# Mutating a minibinder against a type 11 methyltransferase

The target was Methyltransferase type 11 from Alphaproteobacteria.

Target sequence: MAKFHFVEDYERYVADLIRQHPIDTAMSLAVGGSYASVGAIECEILLHAGLEPGMAVVDLGCGSGRLAVALANRIAVGYLGLDVVSALLDYARTKAPKAYRFVLNRALSLPVEAASVDVLCAFSVFTHLLHAETYLYLEDAHRALRPGGRVVLSFLEFAIPDHWAVFDRTIQAQRASTVPHLNQFIERNQIIVWSQRLGYAGVSFIDGNTAPWPSGEPLGQSIAILTKG

Starting minibinder: MEVEIEVFDEEDAKALDIWIDDDSGNKYFFVFRFYPDEDGDLDVFHNRAYKKNGDDDDGVEQLETPEDVNSLSDILDIVKEHVK

Predicted structure:
């Protein structure tokens, strides 16, 4: 069984936050803060990508449930959230409807049947994975998706100035031999090549500094939408 | 009072989730993760408890639970301590 290199450190980080803060604050900080506002943006992205009532959604890397809460307030979907830290999932269950499922998943595969998913999303997940790990998730997502289903993922790319700032911080940490965690970058041609290799029917992109949805609030990370034919 | 209980497998452990809606409108969520042993005792390696006041999505409170939880009786004591 493949083991993610960051899980033990992330579990410790989450536990430290819980000791230092009230639980609502700790769970927002554990996923980078801005719990309600980021969840709302992620929900708009899924609606923009064609999410409709009654669809089955898999939220890979659901964290403490910020997207789950936003979805529950906006649209009736079937929801499965996956993450690697049990404390995040426990909290997400307190915030989301009882019908939403949350599953601890540390495998490079999705615990769902073939052709059972309409939308698989992965927000701020692949920035923490090696390229081969990301590829294996995209391979299994293709199996899991219904025809016409899609993957919606966020990623960092060098051409976006705000993403370069993340890389610049990584460079400075590398010079000091203090790199604390992986900030993996993916270029668009890699996603295109991977999608063609895996048999996705199409790929489209949204720049991280743009927001073609009603709120006008950008996510920051760039978005790729991969469609199964 | 309404009670919902879920029992499932999580990796190599057993999971017990307990949802309680009391008559005053409080909502409780209790989480236990454990390994059963041969003598019917439980090796509970995680327990967490939460309370929400009514339907407010903000204001989840984490409740204190003991570190040593080794039996169903211990689990019931935790629930009884918080739910009146």
């Amino acid at each position: 069984m493949a083991k993610f290199h960051f899980v033990e450190d992330y579990e410790r980080y989450v536990a430290d936050l819980i000791r230092q803060h009230p639980i609502d604050t700790a769970m927002s900080l554990a996923v980078g803060g801005s719990y309600a506002s980021v969840g709302a943006i992620e929900c708009e992205i899924l609606l923009h990508a064609g999410l409709e009532p009654g669809m089955a959604v898999v939220d890979l890397g659901c964290g403490s449930g910020r997207l789950a809460v936003a979805l529950a307030n906006r649209i009736a979907v079937g929801y499965l959230g996956l993450d690697v830290v049990s404390a995040l999932l426990d909290y997400a269950r307190t915030k989301a409807p009882k019908a939403y499922r949350f599953v601890l998943n540390r495998a490079l595969s999705l615990p769902v049947e073939a052709a059972s998913v309409d939308v698989l999303c992965a927000f701020s997940v692949f920035t923490h994975l090696l390229h081969a790990e990301t590829y294996l998730y995209l391979e299994d997502a293709h199996r899991a998706l219904r025809p016409g289903g899609r993957v919606v993922l966020s990623f960092l790319e060098f051409a976006i100035p705000d993403h370069w700032a993340v890389f610049d911080r990584t460079i400075q940490a590398q010079r000091a031999s203090t790199v604390p965690h992986l900030n993996q970058f993916i270029e668009r041609n890699q996603i295109i090549v991977w999608s063609q290799r895996l048999g996705y029917a199409g790929v489209s992109f949204i720049d991280g500094n743009t927001a073609p949805w009603p709120s006008g609030e950008p996510l920051g990370q760039s978005i790729a939408i991969l469609t199964k034919g | 009072m309404e009670v919902e209980i879920e029992v499932f497998d999580e990796e190599d452990a057993k999971a017990l989730d307990i949802w309680i809606d009391d008559d005053s409108g409080n909502k409780y969520f209790f989480v236990f993760r454990f390994y059963p042993d041969e003598d019917g005792d439980l090796d509970v390696f995680h327990n967490r408890a939460y309370k929400k006041n009514g339907d407010d999505d903000d204001g989840v409170e984490q409740l204190e639970t003991p570190e040593d939880v080794n039996s169903l009786s211990d689990i019931l004591d935790i629930v009884k301590e918080h739910v009146k």

Every structure and binding effect described here was predicted by computation, and none was measured.

## 1. Glu10 to Lys and Val60 to Ser

The first variant changed binder Glu10 to Lys in strand 1 and Val60 to Ser in a loop. It underperformed in silico against the starting design, which remained the reference.

Glu10 had formed a salt bridge with target Arg93 and rested against Leu104. Val60 had packed against target Ile23 and Tyr91, with a backbone hydrogen bond to Asp24. The variant could not be placed reliably on the target, so its contacts were unknown. Reversing a charge near an arginine and replacing a hydrophobic side chain with a small polar one could each have hurt, but their effects were not separated.

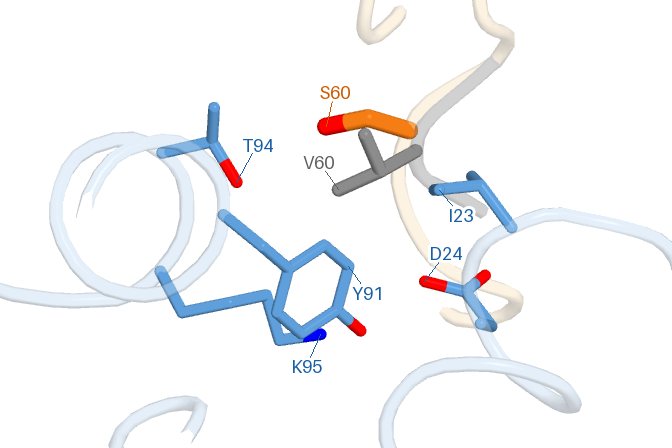
Val60 to Ser, overlaid on the earlier design's pose, with the old side chain in gray, the new one in orange, and target Ile23, Asp24, Tyr91, Thr94 and Lys95 in blue. Dashes in these pictures mark polar contacts in a single prediction; only those that persist from model to model count as bonds in the text.

## 2. Phe29 to Lys

Mutating binder Phe29 to Lys, in strand 3, was predicted to be deleterious, and the reference kept its phenylalanine.

The ring had lain across Asp90, Arg93 and Thr94 on a target helix. With lysine, the binding mode became uncertain. A flexible, charged chain probably could not replace that broad packing surface, and although it might have attracted target Asp90, it also risked repelling Arg93.

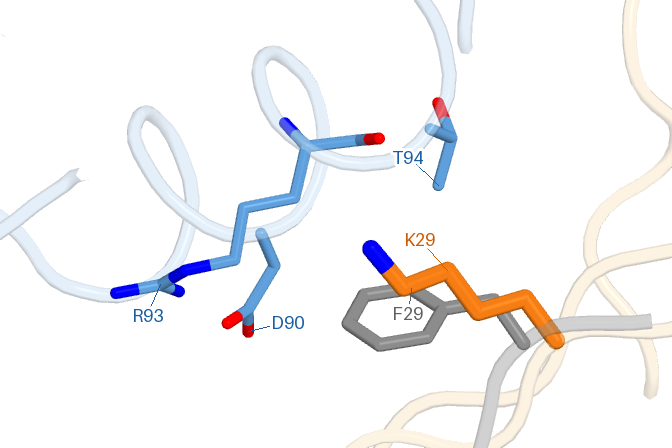
Phe29 to Lys, with target Asp90, Arg93 and Thr94.

## 3. His46 to Asp and Arg48 to Lys

This variant combined His46 to Asp and Arg48 to Lys, both in binder strand 4. Predicted affinity rose sharply, and it became the reference.

Arg48 had hydrogen-bonded to target Ser86, packed against Ala87 and Asp90, and formed a salt bridge with Asp90. Lys48 kept all of this except the hydrogen bond. His46 had made no consistent contact, whereas Asp46 sat near target Asp90, a pairing of like charges that would normally be unfavorable. Farther away, binder Val60 gained contact with target Thr94, and the backbone hydrogen bond to target Lys95 passed from binder Asp57 to Asp58.

The binder may have settled more snugly against the helix, but the local contacts did not explain so large a gain, and this variant alone could not assign it to either mutation.

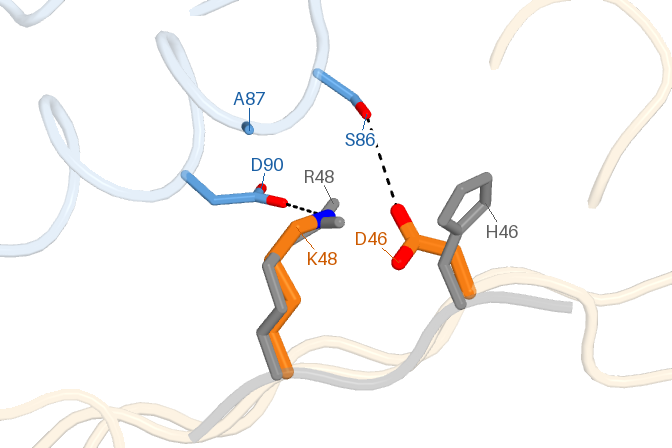
Arg48 to Lys and His46 to Asp, with target Ser86, Ala87 and Asp90.

## 4. Lys48 to Arg alongside Asp46

Reverting binder Lys48 to Arg while keeping Asp46 gave a variant that was far inferior by the score. Lys48 stayed.

Arginine still formed the salt bridge with target Asp90, but its packing shifted from Ala87 and Asp90 to Ser86 and Ala87. Binder Asp17 lost its salt bridge with target Arg93, binder Val60 lost target Thr94, and binder Asp46 was no longer near Asp90. Lysine therefore mattered in this background, perhaps because the bulkier arginine disturbed how the rest of the binder sat.

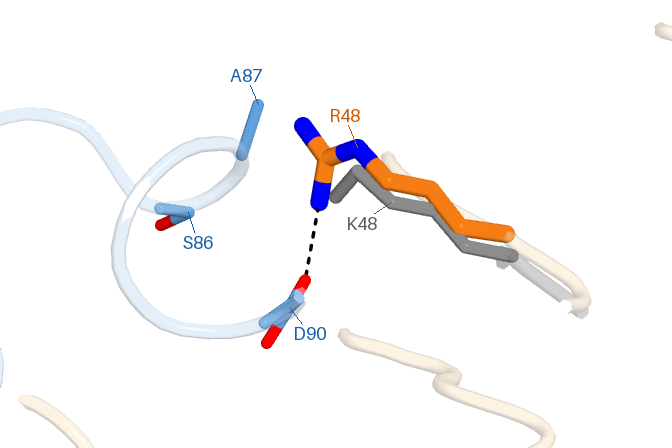
Lys48 to Arg, with target Ser86, Ala87 and Asp90.

## 5. Asp17 to Leu

In binder strand 2, Asp17 to Leu was predicted to be strongly beneficial. The variant became the reference, carrying Leu17, Asp46 and Lys48.

Asp17 had formed a salt bridge with target Arg93, and Leu17 packed against that residue instead. Binder Glu10 also lost its salt bridge to Arg93. Arginine offers a hydrocarbon stem and a flat face as well as a charge, and covering these with leucine may have been worth more than ion pairs that had to compete with water.

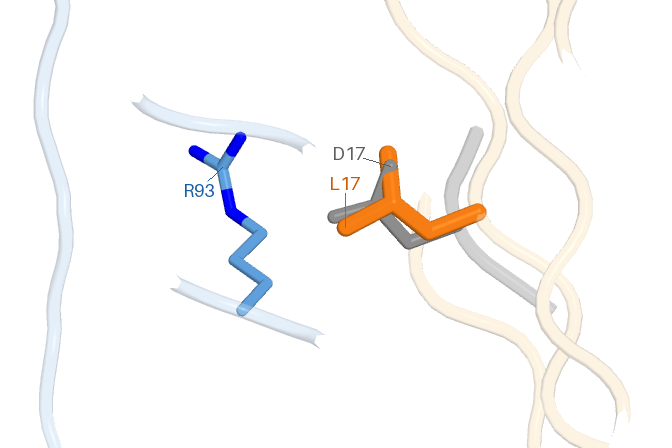
Asp17 to Leu, with target Arg93.

## 6. Lys48 to Arg alongside Leu17

Binder Lys48 to Arg was tried again, now with Leu17 present. It was predicted to be neutral, leaving the reference unchanged.

Both side chains lay against target Ala87 and Asp90 and formed a salt bridge with Asp90, and nothing was lost elsewhere. The penalty in variant 4 thus depended on context. Possibly the Leu17 packing tolerated arginine better than the Asp17 salt bridge had.

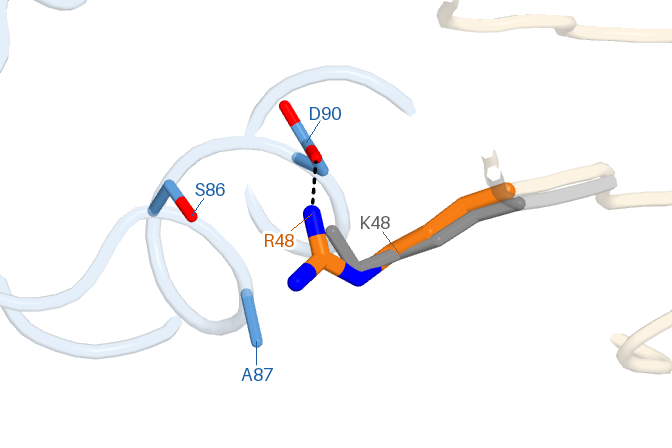
Lys48 to Arg, shown beside target Ser86, Ala87 and Asp90.

## 7. Arg33 to Gln

With binder Arg33 to Gln, in strand 3, predicted affinity fell steeply, and the mutation was dropped.

In the reference, Arg33 formed a salt bridge with target Asp90 while sitting near the similarly charged Arg93. The glutamine variant gave no dependable model of the complex. Removing the charge should have relieved any repulsion, so the result suggested that the attraction to Asp90 counted for more.

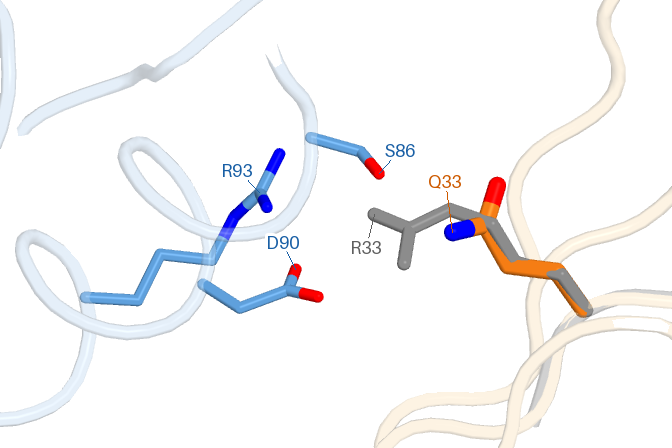
Arg33 to Gln, overlaid on the earlier design's pose, with target Ser86, Asp90 and Arg93.

## 8. Glu11 to Gly and Val60 to Thr

Two binder loop mutations, Glu11 to Gly and Val60 to Thr, were together predicted to be harmful. Neither was kept.

Glu11 had touched target Leu104 and formed a salt bridge with Arg106, while glycine made no lasting contact. Thr60 retained the packing against target Ile23 and the backbone hydrogen bond to Asp24, but exchanged contact with Tyr91 and Thr94 for a hydrogen bond to Lys95. Threonine resembles valine in shape, yet its hydroxyl may have suited this patch less well. Either mutation, or both, could have caused the decline.

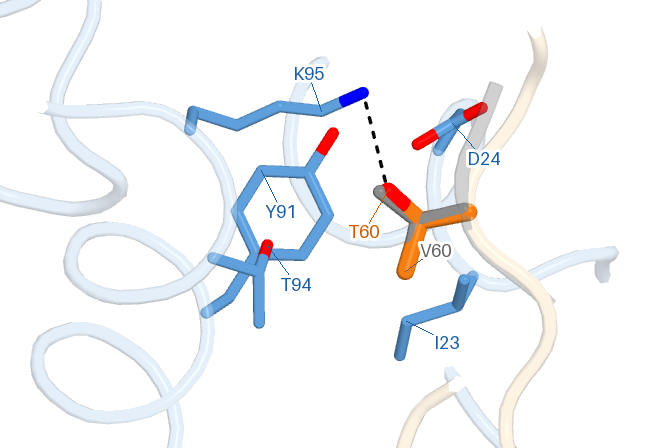
Val60 to Thr, with target Ile23, Asp24, Tyr91, Thr94 and Lys95.

## 9. Val31 to His and Val60 to His

The next variant paired Val31 to His, in binder strand 3, with Val60 to His in the loop. It underperformed badly in silico, so both valines stayed.

Val31 had sat against target Asp90, and Val60 against target Ile23, Tyr91 and Thr94. The variant's position on the target could not be established. Larger, more polar rings may have fitted poorly where compact valines had been, though neither mutation was tested alone.

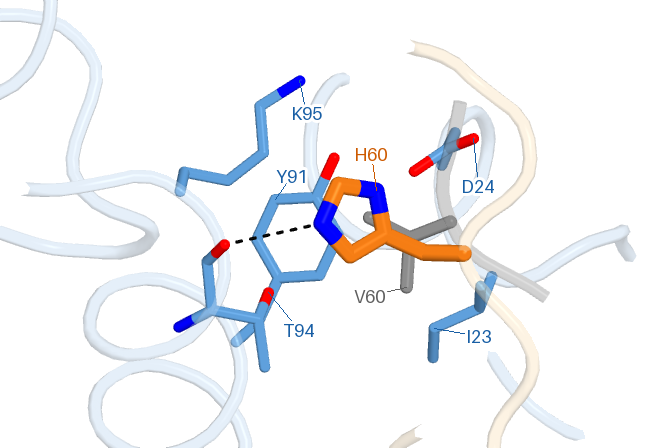
Val60 to His, with target Ile23, Asp24, Tyr91, Thr94 and Lys95.

## 10. Asn53 to Ala

Asn53 to Ala, in a binder loop, was predicted to be harmless but brought no gain and was not adopted.

Neither residue engaged the target consistently, as expected for a position outside the interface.

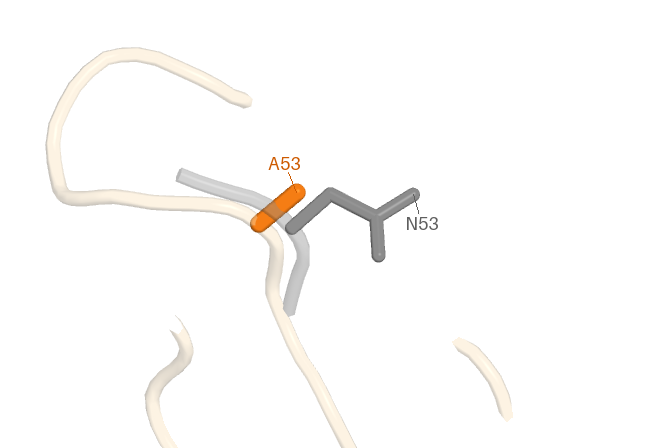
Asn53 to Ala, with no target residue near enough to be drawn.

## 11. Arg33 to Tyr and Asp46 to His

Changing binder Arg33 to Tyr and Asp46 to His, in strands 3 and 4, left the variant far inferior by the score. The reference stood.

Arg33 had paired with target Asp90, and binder Asp46 had lain near the same residue. No reliable binding mode emerged for the variant. Tyrosine could not supply the salt bridge, which echoed variant 7, but the return of His46 may also have contributed.

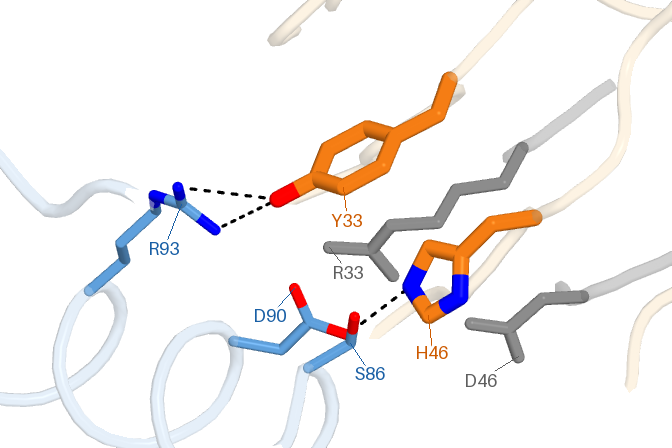
Arg33 to Tyr and Asp46 to His, with target Ser86, Asp90 and Arg93.

## 12. Arg33 to His

On its own, binder Arg33 to His was predicted to be deleterious, though less severely than glutamine. Arg33 was retained.

His33 hydrogen-bonded to target Asp90 and packed against it, replacing the salt bridge, while binder Phe29 lost contact with Asp90. The shorter, mostly neutral histidine apparently offered only a partial substitute for arginine.

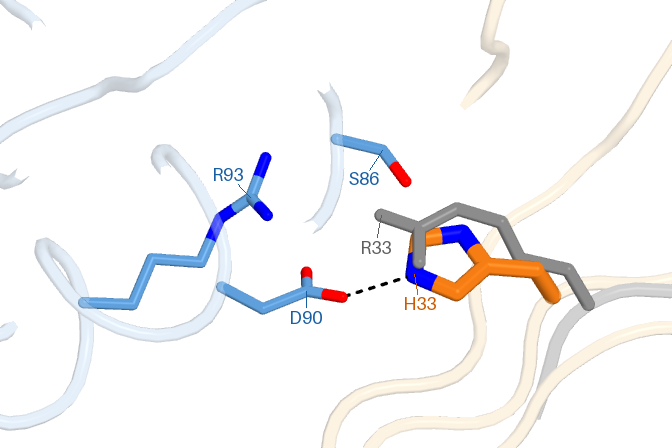
Arg33 to His, with target Ser86, Asp90 and Arg93.

## 13. Glu10 to Asp

After binder Glu10 to Asp, in strand 1, predicted affinity fell, so the reference kept glutamate.

Both residues contacted target Leu104 and carried the same charge. The contacts did not explain the loss, although aspartate's shorter reach may have mattered.

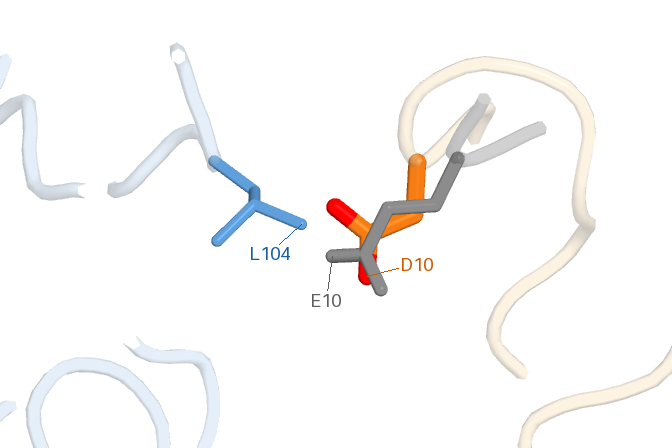
Glu10 to Asp, with target Leu104.

## 14. Asp57 to Pro

The binder loop mutation Asp57 to Pro performed about level with the reference in silico and was not carried forward.

Asp57 had only grazed target Lys95, whereas Pro57 made a backbone hydrogen bond to it. Such a bond on a loop may have added little over bonding to water.

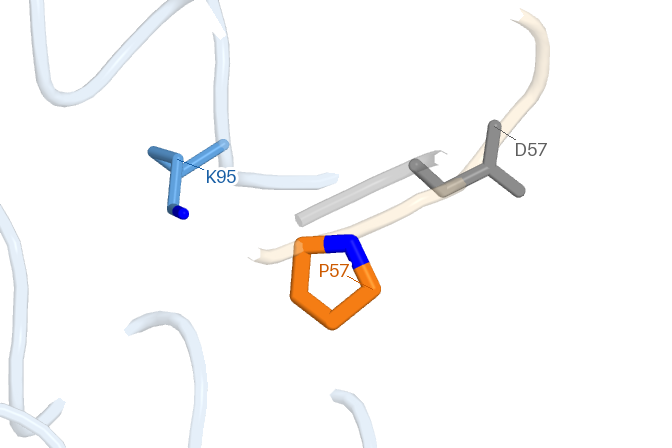
Asp57 to Pro, with the old binder overlaid on the new pose, beside target Lys95.

## 15. Asp57 to Lys

At the same binder position, Asp57 to Lys was predicted to be neutral, and the reference was kept.

Lysine, like aspartate, made only marginal contact with target Lys95. Tolerance of a full charge reversal suggested that this side chain contributed little.

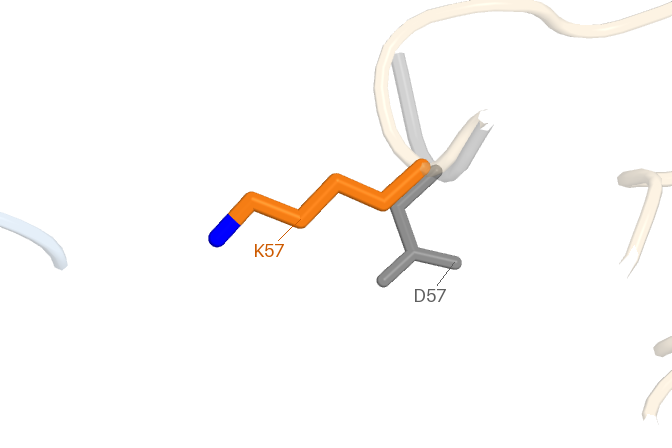
Asp57 to Lys, with no target residue near enough to be drawn.

## What the predictions favored

The best design was variant 5, which carried Asp17 to Leu, His46 to Asp and Arg48 to Lys. It was far superior to the start by the score, and its interface was predicted with confidence.

Final minibinder: MEVEIEVFDEEDAKALLIWIDDDSGNKYFFVFRFYPDEDGDLDVFDNKAYKKNGDDDDGVEQLETPEDVNSLSDILDIVKEHVK

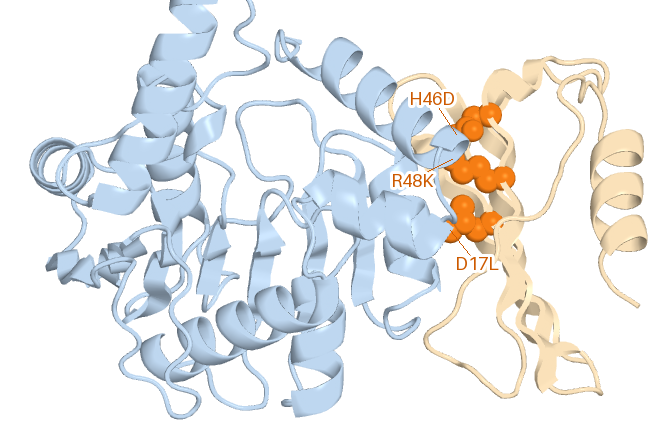
The final complex, with the target in pale blue, the binder in pale orange, and side chains that differ from the start as orange spheres.

The predictions favored binder strands laid against the target helix bearing Asp90, Arg93 and Thr94. Binder Phe29, Val31 and Tyr50 supplied packing there, and at position 17 a hydrophobic leucine against target Arg93 was preferred to an acid. Target Asp90 was best met by positive side chains: arginine at binder position 33 and lysine at 48, where arginine matched it only once Leu17 was present. The contribution of binder Asp46 was never isolated.

Around this center, the favored design kept a compact Val60 against target Ile23, Tyr91 and Thr94. Binder Glu10 and Glu11 lay against target Leu104, Glu11 also paired with target Arg106, and binder Glu4, which was never varied, paired with target Lys98. Binder positions 53 and 57 tolerated the mutations tried.

The predictions argued against removing the binder's positive charge at 33, putting lysine at 29 or shortening Glu10. More tentatively, since these came only in paired mutations, they disfavored polar residues at 31 and 60, lysine at 10 and glycine at 11.